Client: A histidine on one helix of the target, a DUF4258 domain-containing protein, meets both helices of my 66-residue minibinder.

The target is: MSKIQKIRQKIIDKDYYISSHAEDEMLDDKLERADIKNAILKGKIVKKFTEDVRGTRYRIEGTARDDRIIHIICRYREDGSLIIITAYALTEEI

The starting binder is: SAQAELARDIRFFIRELQKEIAGAKARRARARRRGAGPQDPEIRRQTAQILKNQRLIGRKRADLAQ

Here is the predicted structure of the unmutated complex.
Amino acid sequence: MSKIQKIRQKIIDKDYYISSHAEDEMLDDKLERADIKNAILKGKIVKKFTEDVRGTRYRIEGTARDDRIIHIICRYREDGSLIIITAYALTEEI
Amino acid sequence: SAQAELARDIRFFIRELQKEIAGAKARRARARRRGAGPQDPEIRRQTAQILKNQRLIGRKRADLAQ
């Protein structure tokens, strides 16, 4: 499976967590969990951030359910679950 | 701790946003040297990227200060 398909599988399997920081950002941008899932399930990886081999983070670009473009940054935890570090809209809600 | 790990992740992303700002400024400067004016799509795109990243950095720094 591709990198994005493996990430999508974590969402499907409910093997992921949203950080408290990302939850605060979601409140500010009026994003719900369903918007995050929609963006990951339909979006694409647009950047990888490498610090060393253990700490790769992925920026995913997708859309919220209202078609706003959003970015999501995630990584794997040591136990293999996904953690969503940050999530924000690139465009304002109309 | 989980809180310390999250703070490191946030600071890491702030640094990446800053790198993106530097890149956007360089691309904008190159476009201006080639004659692009303020209405040029490349100038407008790079300016929008800089402002967006500055806003995101500000929000993340405010979150870290709590």
């Amino acid at each position: 499976m591709s990198k994005i398909q493996k990430i999508r599988q974590k969402i499907i399997d409910k093997d992921y967590y949203i950080s408290s920081h990302a939850e605060d950002e979601m409140l500010d941008d009026k994003l719900e969990r369903a918007d995050i899932k929609n963006a990951i399930l339909k979006g694409k990886i647009v950047k990888k951030f490498t610090e060393d081999v253990r700490g790769t983070r992925y920026r995913i670009e997708g859309t919220a359910r209202d078609d706003r473009i959003i970015h999501i940054i995630c990584r794997y935890r040591e136990d293999g679950s996904l953690i969503i570090i940050t999530a924000y809209a690139l465009t304002e809600e109309i | 701790s989980a809180q310390a790990e999250l703070a490191r992740d946030i600071r890491f992303f702030i640094r990446e946003l800053q790198k993106e700002i530097a890149g956007a400024k360089a691309r904008r400067a190159r476009a201006r040297r080639r004659g692009a004016g303020p209405q040029d799509p490349e100038i407008r795109r790079q300016t929008a990227q800089i402002l967006k990243n500055q806003r995101l950095i500000g929000r993340k720094r405010a979150d870290l200060a709590q």

Consultant: That is target His21, on an acidic helix beside a sheet bearing arginines and hydrophobic residues. All structures and outcomes here are computed, not measured. Each design changes the best binder so far, the reference, and is compared with it.

Client: What consequence does p.Ala2Glu have for binding?

Consultant: Essentially none is predicted, so the reference stays. Near the start of the binder's first helix, alanine has no steady contact. Glutamate forms a salt bridge with target Arg77, without evident benefit.

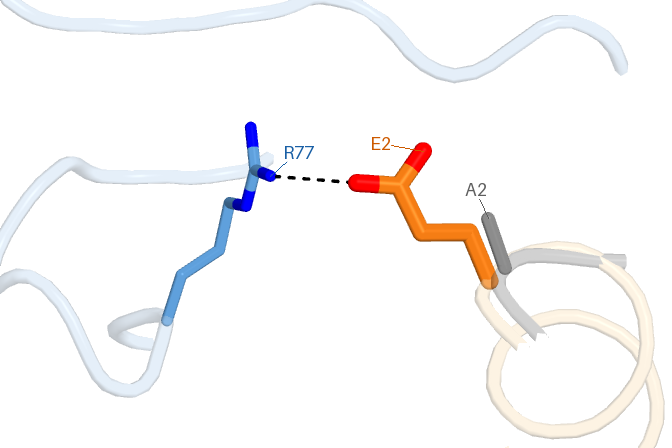
The p.Ala2Glu change by target Arg77, with the old side chain gray, the new one orange and target residues blue. Throughout, dashed lines are the polar contacts of just the one model drawn; only those that persist from model to model count as bonds in the text.

Client: Does p.Leu56Phe reduce affinity?

Consultant: Yes, predicted affinity falls. This second-helix leucine rests against target Tyr88. Phenylalanine touches target Leu90 as well, so the contacts don't explain the loss.

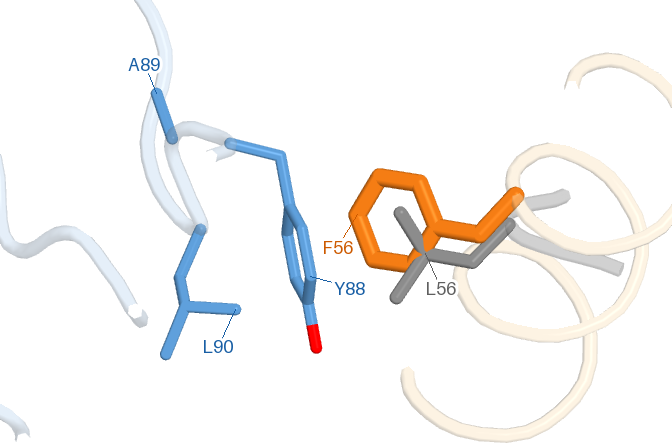
The p.Leu56Phe change with target Tyr88, Ala89 and Leu90.

Client: Tell me whether p.Ile10Asn with p.Lys60Tyr affects binding.

Consultant: It seems to: predicted binding weakens greatly, with no reliable placement of the binder. Both original residues lie against target His21, and the lysine also bonds to target Glu25 and Thr86. Either change could be responsible.

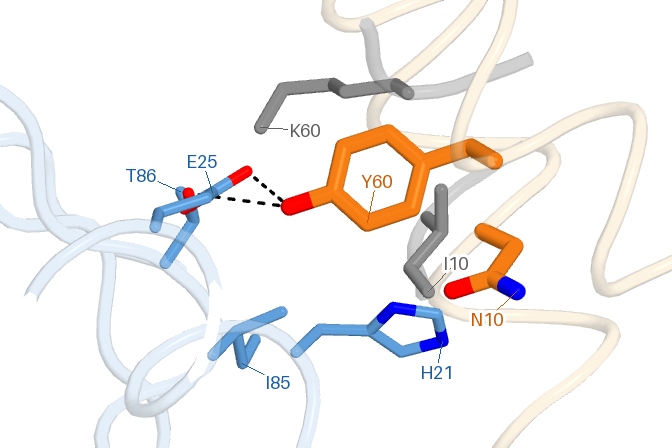
The p.Ile10Asn and p.Lys60Tyr changes with target His21, Glu25, Ile85 and Thr86.

Client: Does p.Glu5Gln with p.Phe13Arg disrupt association?

Consultant: Yes, severely in the predictions, which leave the binding geometry uncertain. Binder Glu5 normally pairs with target Arg75, while binder Phe13 covers target Phe49, Arg59, Ile73, Thr86 and Tyr88. Added positive charge may suit this arginine-rich sheet poorly, though the changes aren't separated.

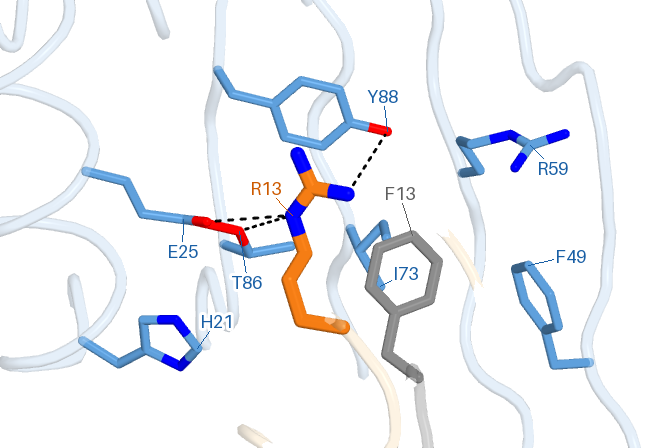
The p.Phe13Arg change with target residues including Phe49, Arg59 and Ile73.

Client: Is p.Asp63Tyr bad news for binding?

Consultant: No, predicted binding is far stronger, and this becomes the reference. Late in the second helix, aspartate hydrogen-bonds to target His21 but sits near the negative target Asp24. Tyrosine lies against target Ser20 and His21 and hydrogen-bonds to the serine. It probably relieves repulsion while covering more surface.

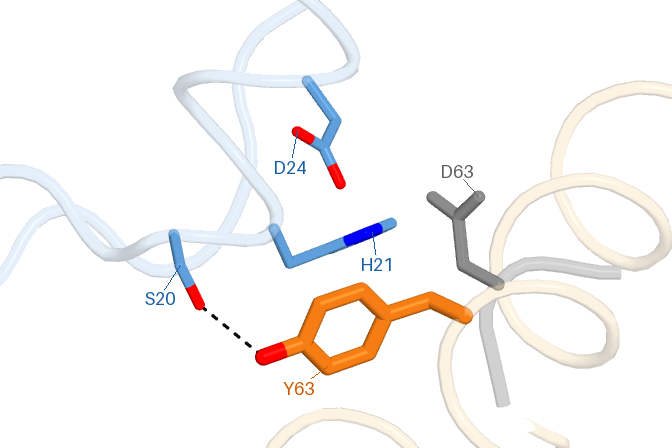
The p.Asp63Tyr change with target Ser20, His21 and Asp24.

Client: With p.Phe13Lys and p.Leu17Gln, does the binder become less sticky?

Consultant: Yes, it is predicted to be far less sticky, with no dependable bound arrangement. Lysine puts positive charge where the ring met target Arg59. Binder Leu17 has no steady target contact but may support the fold, so either change could matter.

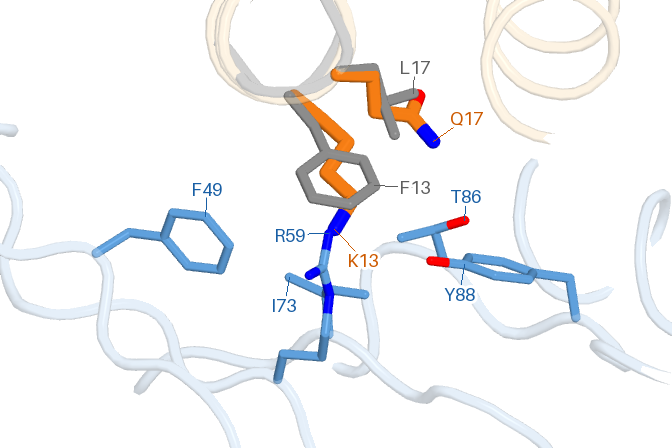
The p.Phe13Lys and p.Leu17Gln changes laid onto the reference pose, with target Phe49, Arg59, Ile73, Thr86 and Tyr88.

Client: What do p.Asp9Met and p.Gln66His together do to binding?

Consultant: Modelled binding becomes much weaker. Methionine keeps the aspartate's packing against target Arg75 and Ile85 but loses its salt bridges to target Arg57 and Arg75. The histidine gives up only a glancing contact with target Asp24. The lost bridges are a plausible cause, though not an isolated one.

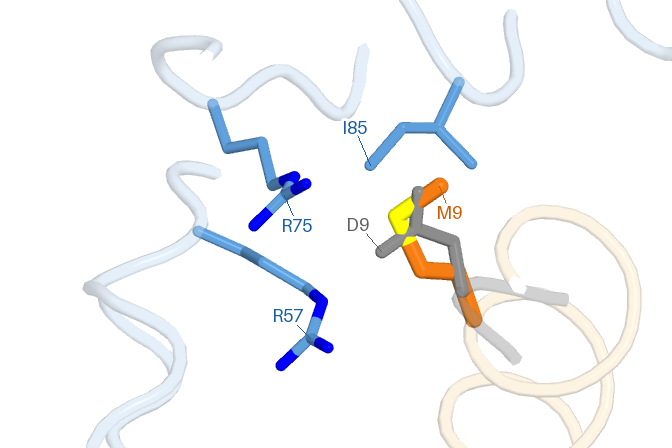
The p.Asp9Met change with target Arg57, Arg75 and Ile85.

Client: Does p.Asp9Phe alone reduce affinity?

Consultant: Yes, computed affinity drops. The ring lies against target Arg57, Ile73 and Ile85, but both salt bridges disappear. Hydrophobic contact apparently cannot replace a negative charge between these arginines.

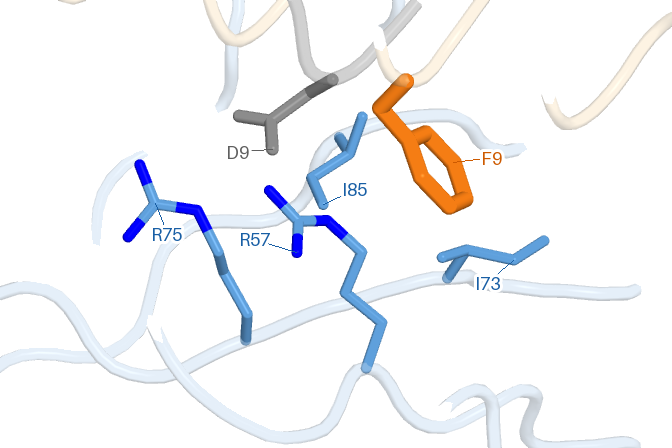
The p.Asp9Phe change with target Arg57, Ile73, Arg75 and Ile85.

Client: Tell me whether p.Phe13Asp affects binding.

Consultant: It doesn't appear to in the predictions, and the reference stays. The ring's broad packing gives way to a salt bridge with target Arg57 and a hydrogen bond to target Thr86. These may compensate, suggesting that an aromatic ring is dispensable here.

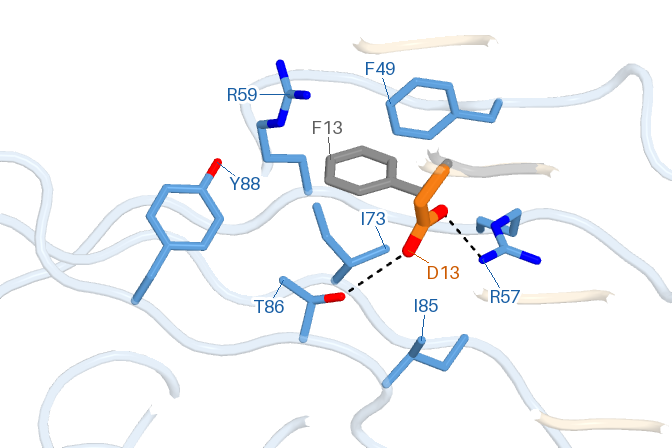
The p.Phe13Asp change with target residues including Phe49, Arg57 and Thr86.

Client: Does p.Glu20Gln with p.Arg59Glu disrupt association?

Consultant: Yes, predicted association suffers badly. Binder Glu20 loses its salt bridges to target Lys47 and Arg59. The binder's own Arg59, formerly paired with target Asp28 and Asp29, becomes an acid facing that same Asp28. Charge matching fails on both helices, so the blame can't be divided.

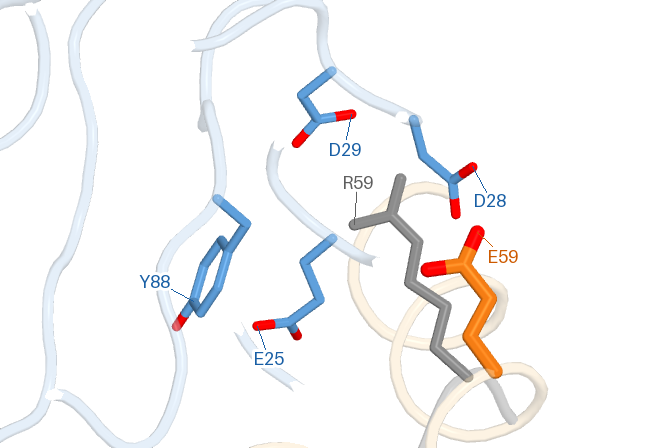
The binder's p.Arg59Glu change with target Glu25, Asp28, Asp29 and Tyr88.

Client: Is p.Glu16Lys bad news?

Consultant: It is neither good nor bad for predicted binding, and isn't kept. Both side chains lean on target Phe49. Lysine turns a like-charge encounter with target Glu51 into a salt bridge, but binder Glu5 loses one with target Arg54, perhaps offsetting it.

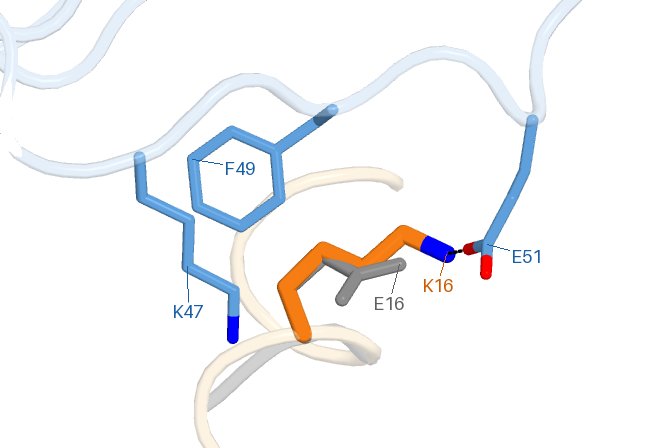
The p.Glu16Lys change with target Lys47, Phe49 and Glu51.

Client: With p.Gln66Ala, is the binder less sticky?

Consultant: No, it is expected to be about equally sticky, so glutamine stays. This terminal residue only grazes target Asp24, leaving alanine little to lose.

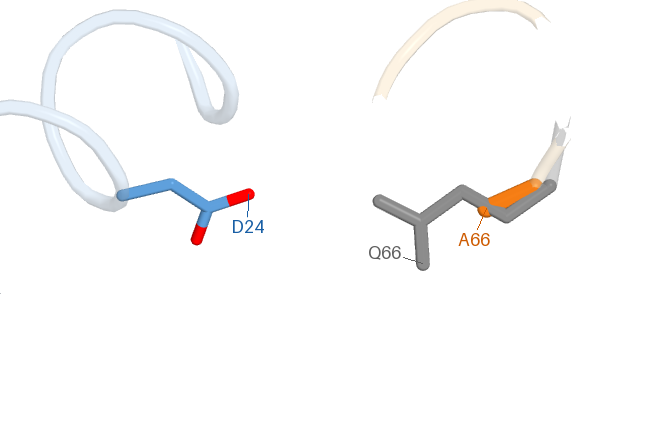
The p.Gln66Ala change with target Asp24.

Client: What consequence does p.Lys60Ile have?

Consultant: Predicted binding becomes weaker. Lysine hydrogen-bonds to target His21 and Thr86 and pairs with target Glu25. Isoleucine retains only packing against the histidine, which suggests that the charged tip matters.

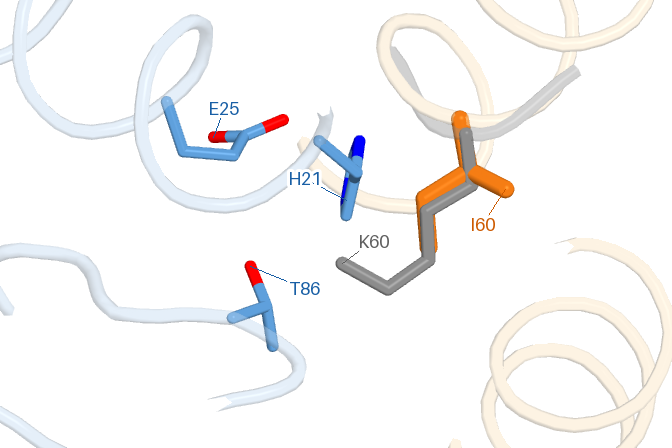
The p.Lys60Ile change with target His21, Glu25 and Thr86.

Client: Does p.Phe13Leu reduce affinity?

Consultant: No, it raises predicted affinity greatly, and joins Tyr63 in the reference. Phenylalanine touches target Phe49, Arg59, Ile73 and Thr86, whereas leucine touches just Ile73, so contacts alone don't explain the gain. Perhaps a smaller side chain fits more easily, with leucine keeping a hydrophobic character that aspartate lacks.

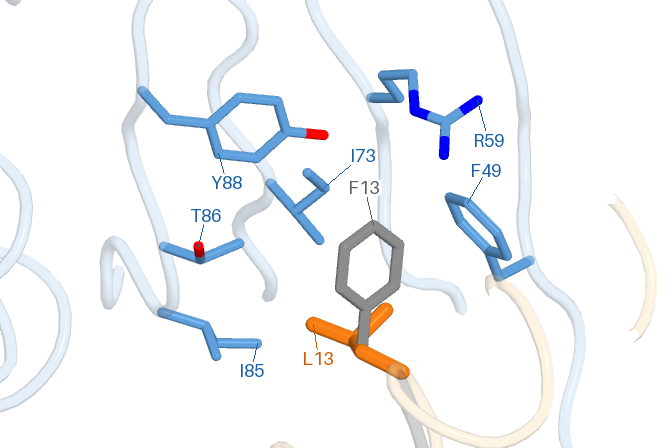
The p.Phe13Leu change with target residues including Phe49, Arg59, Ile73 and Thr86.

Client: Tell me whether p.Arg8Ile affects binding.

Consultant: It isn't predicted to, and the reference stays. Isoleucine keeps the packing against Arg54, in a target loop, and removes a pairing of like charges. That repulsion presumably costs little.

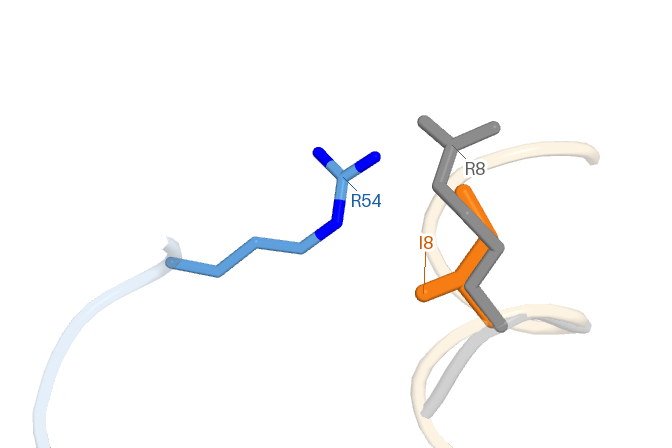
The p.Arg8Ile change with target Arg54.

Client: Does p.Ile10Thr disrupt association?

Consultant: Yes, modelled association is far weaker. Isoleucine sits against target His21, which the smaller, polar threonine scarcely reaches. Binder Lys60 and Tyr63 also lose packing against target Thr86 and Ser20, respectively. Hydrophobic bulk here may steady the whole cluster.

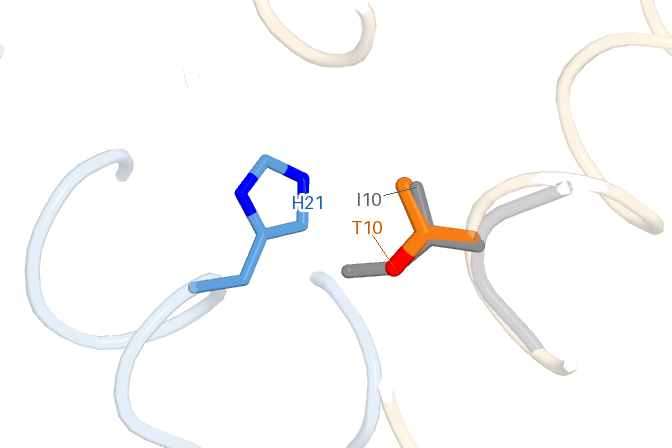
The p.Ile10Thr change with target His21.

Client: Is p.Arg44Gln bad news?

Consultant: No, predicted binding is about the same, and the change isn't kept. Neither side chain at this second-helix position makes steady contact with the target.

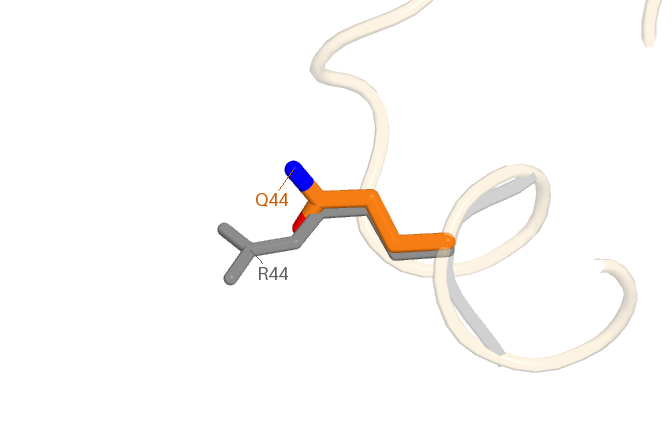
The p.Arg44Gln change, with no target residue near enough to draw.

Client: With p.Phe12Lys and p.Arg59His, is the binder less sticky?

Consultant: Yes, much less, by prediction. Phenylalanine covers target Phe49, Glu51 and Arg57, while lysine keeps only the last. Histidine loses the salt bridges to target Asp28 and Asp29 and merely brushes target His21. Either loss could contribute.

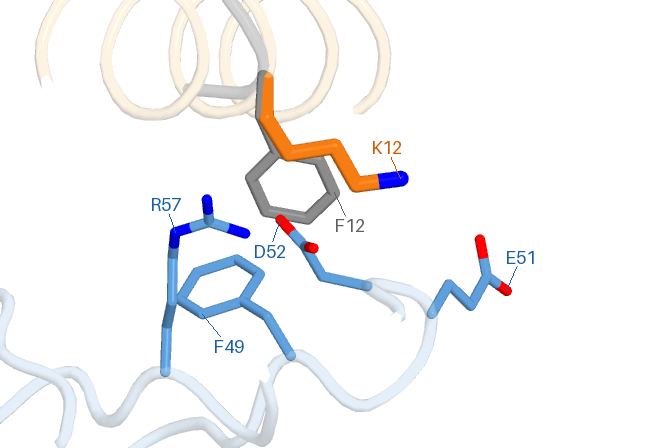
The p.Phe12Lys change with target Phe49, Glu51, Asp52 and Arg57.

Client: What consequence do p.Ile10Leu and p.Lys52Thr have together?

Consultant: Predicted binding becomes stronger, and both enter the reference. Leucine preserves packing against target His21. Threonine only skims target Leu90 and Thr91, where lysine rested on Leu90, and binder Arg55 gains a hydrogen bond to the backbone of target Ala89. Neither change can be credited alone.

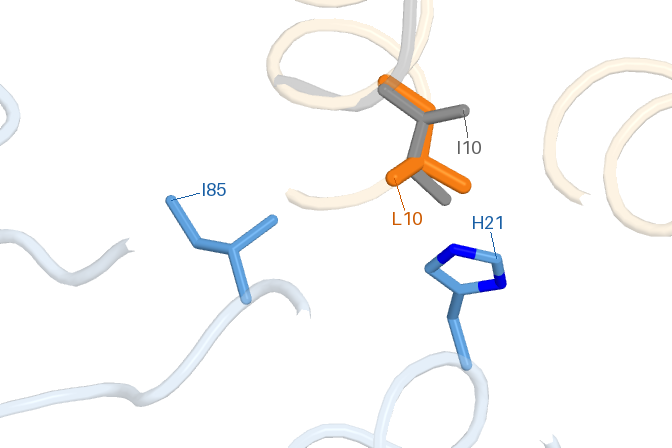
The p.Ile10Leu change with target His21 and Ile85.

Client: Which design ranks highest overall?

Consultant: The one combining p.Ile10Leu, p.Phe13Leu, p.Lys52Thr and p.Asp63Tyr. It is predicted to bind far better than the start, with a confidently modelled interface.

Its sequence is: SAQAELARDLRFLIRELQKEIAGAKARRARARRRGAGPQDPEIRRQTAQILTNQRLIGRKRAYLAQ

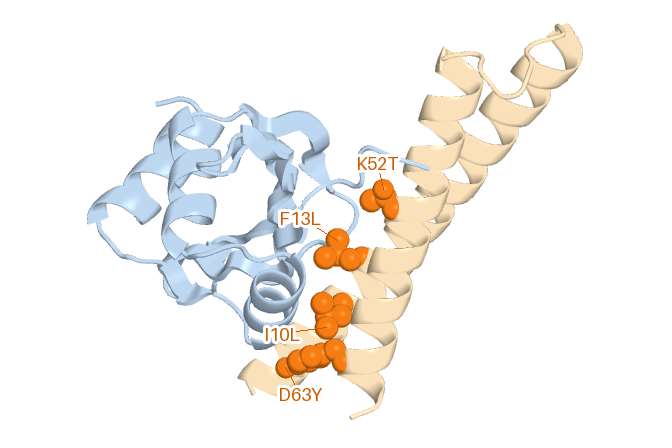
The final complex, with the target pale blue, the binder pale orange and side chains differing from the start as orange spheres.

Client: What does this target want from a binder?

Consultant: The predictions favor surrounding target His21 with a hydrophobic residue such as leucine at binder position 10, lysine at 60 for its polar bonds, and tyrosine at 63. Against the sheet, they favor aspartate at binder position 9, between the target's arginines, and leucine over phenylalanine at 13 and 56.

The best design also keeps binder Phe12 on target Phe49, binder Glu20 by the sheet's basic residues, and binder Arg59 by the acidic helix, although the evidence for these comes from paired changes.

The predictions argue against a small polar residue at binder position 10, losing the charge at 9 or 60, and probably positive charge at 13. New salt bridges at 2 or 16 bring no predicted gain, so more contacts alone are a poor guide to what this target prefers.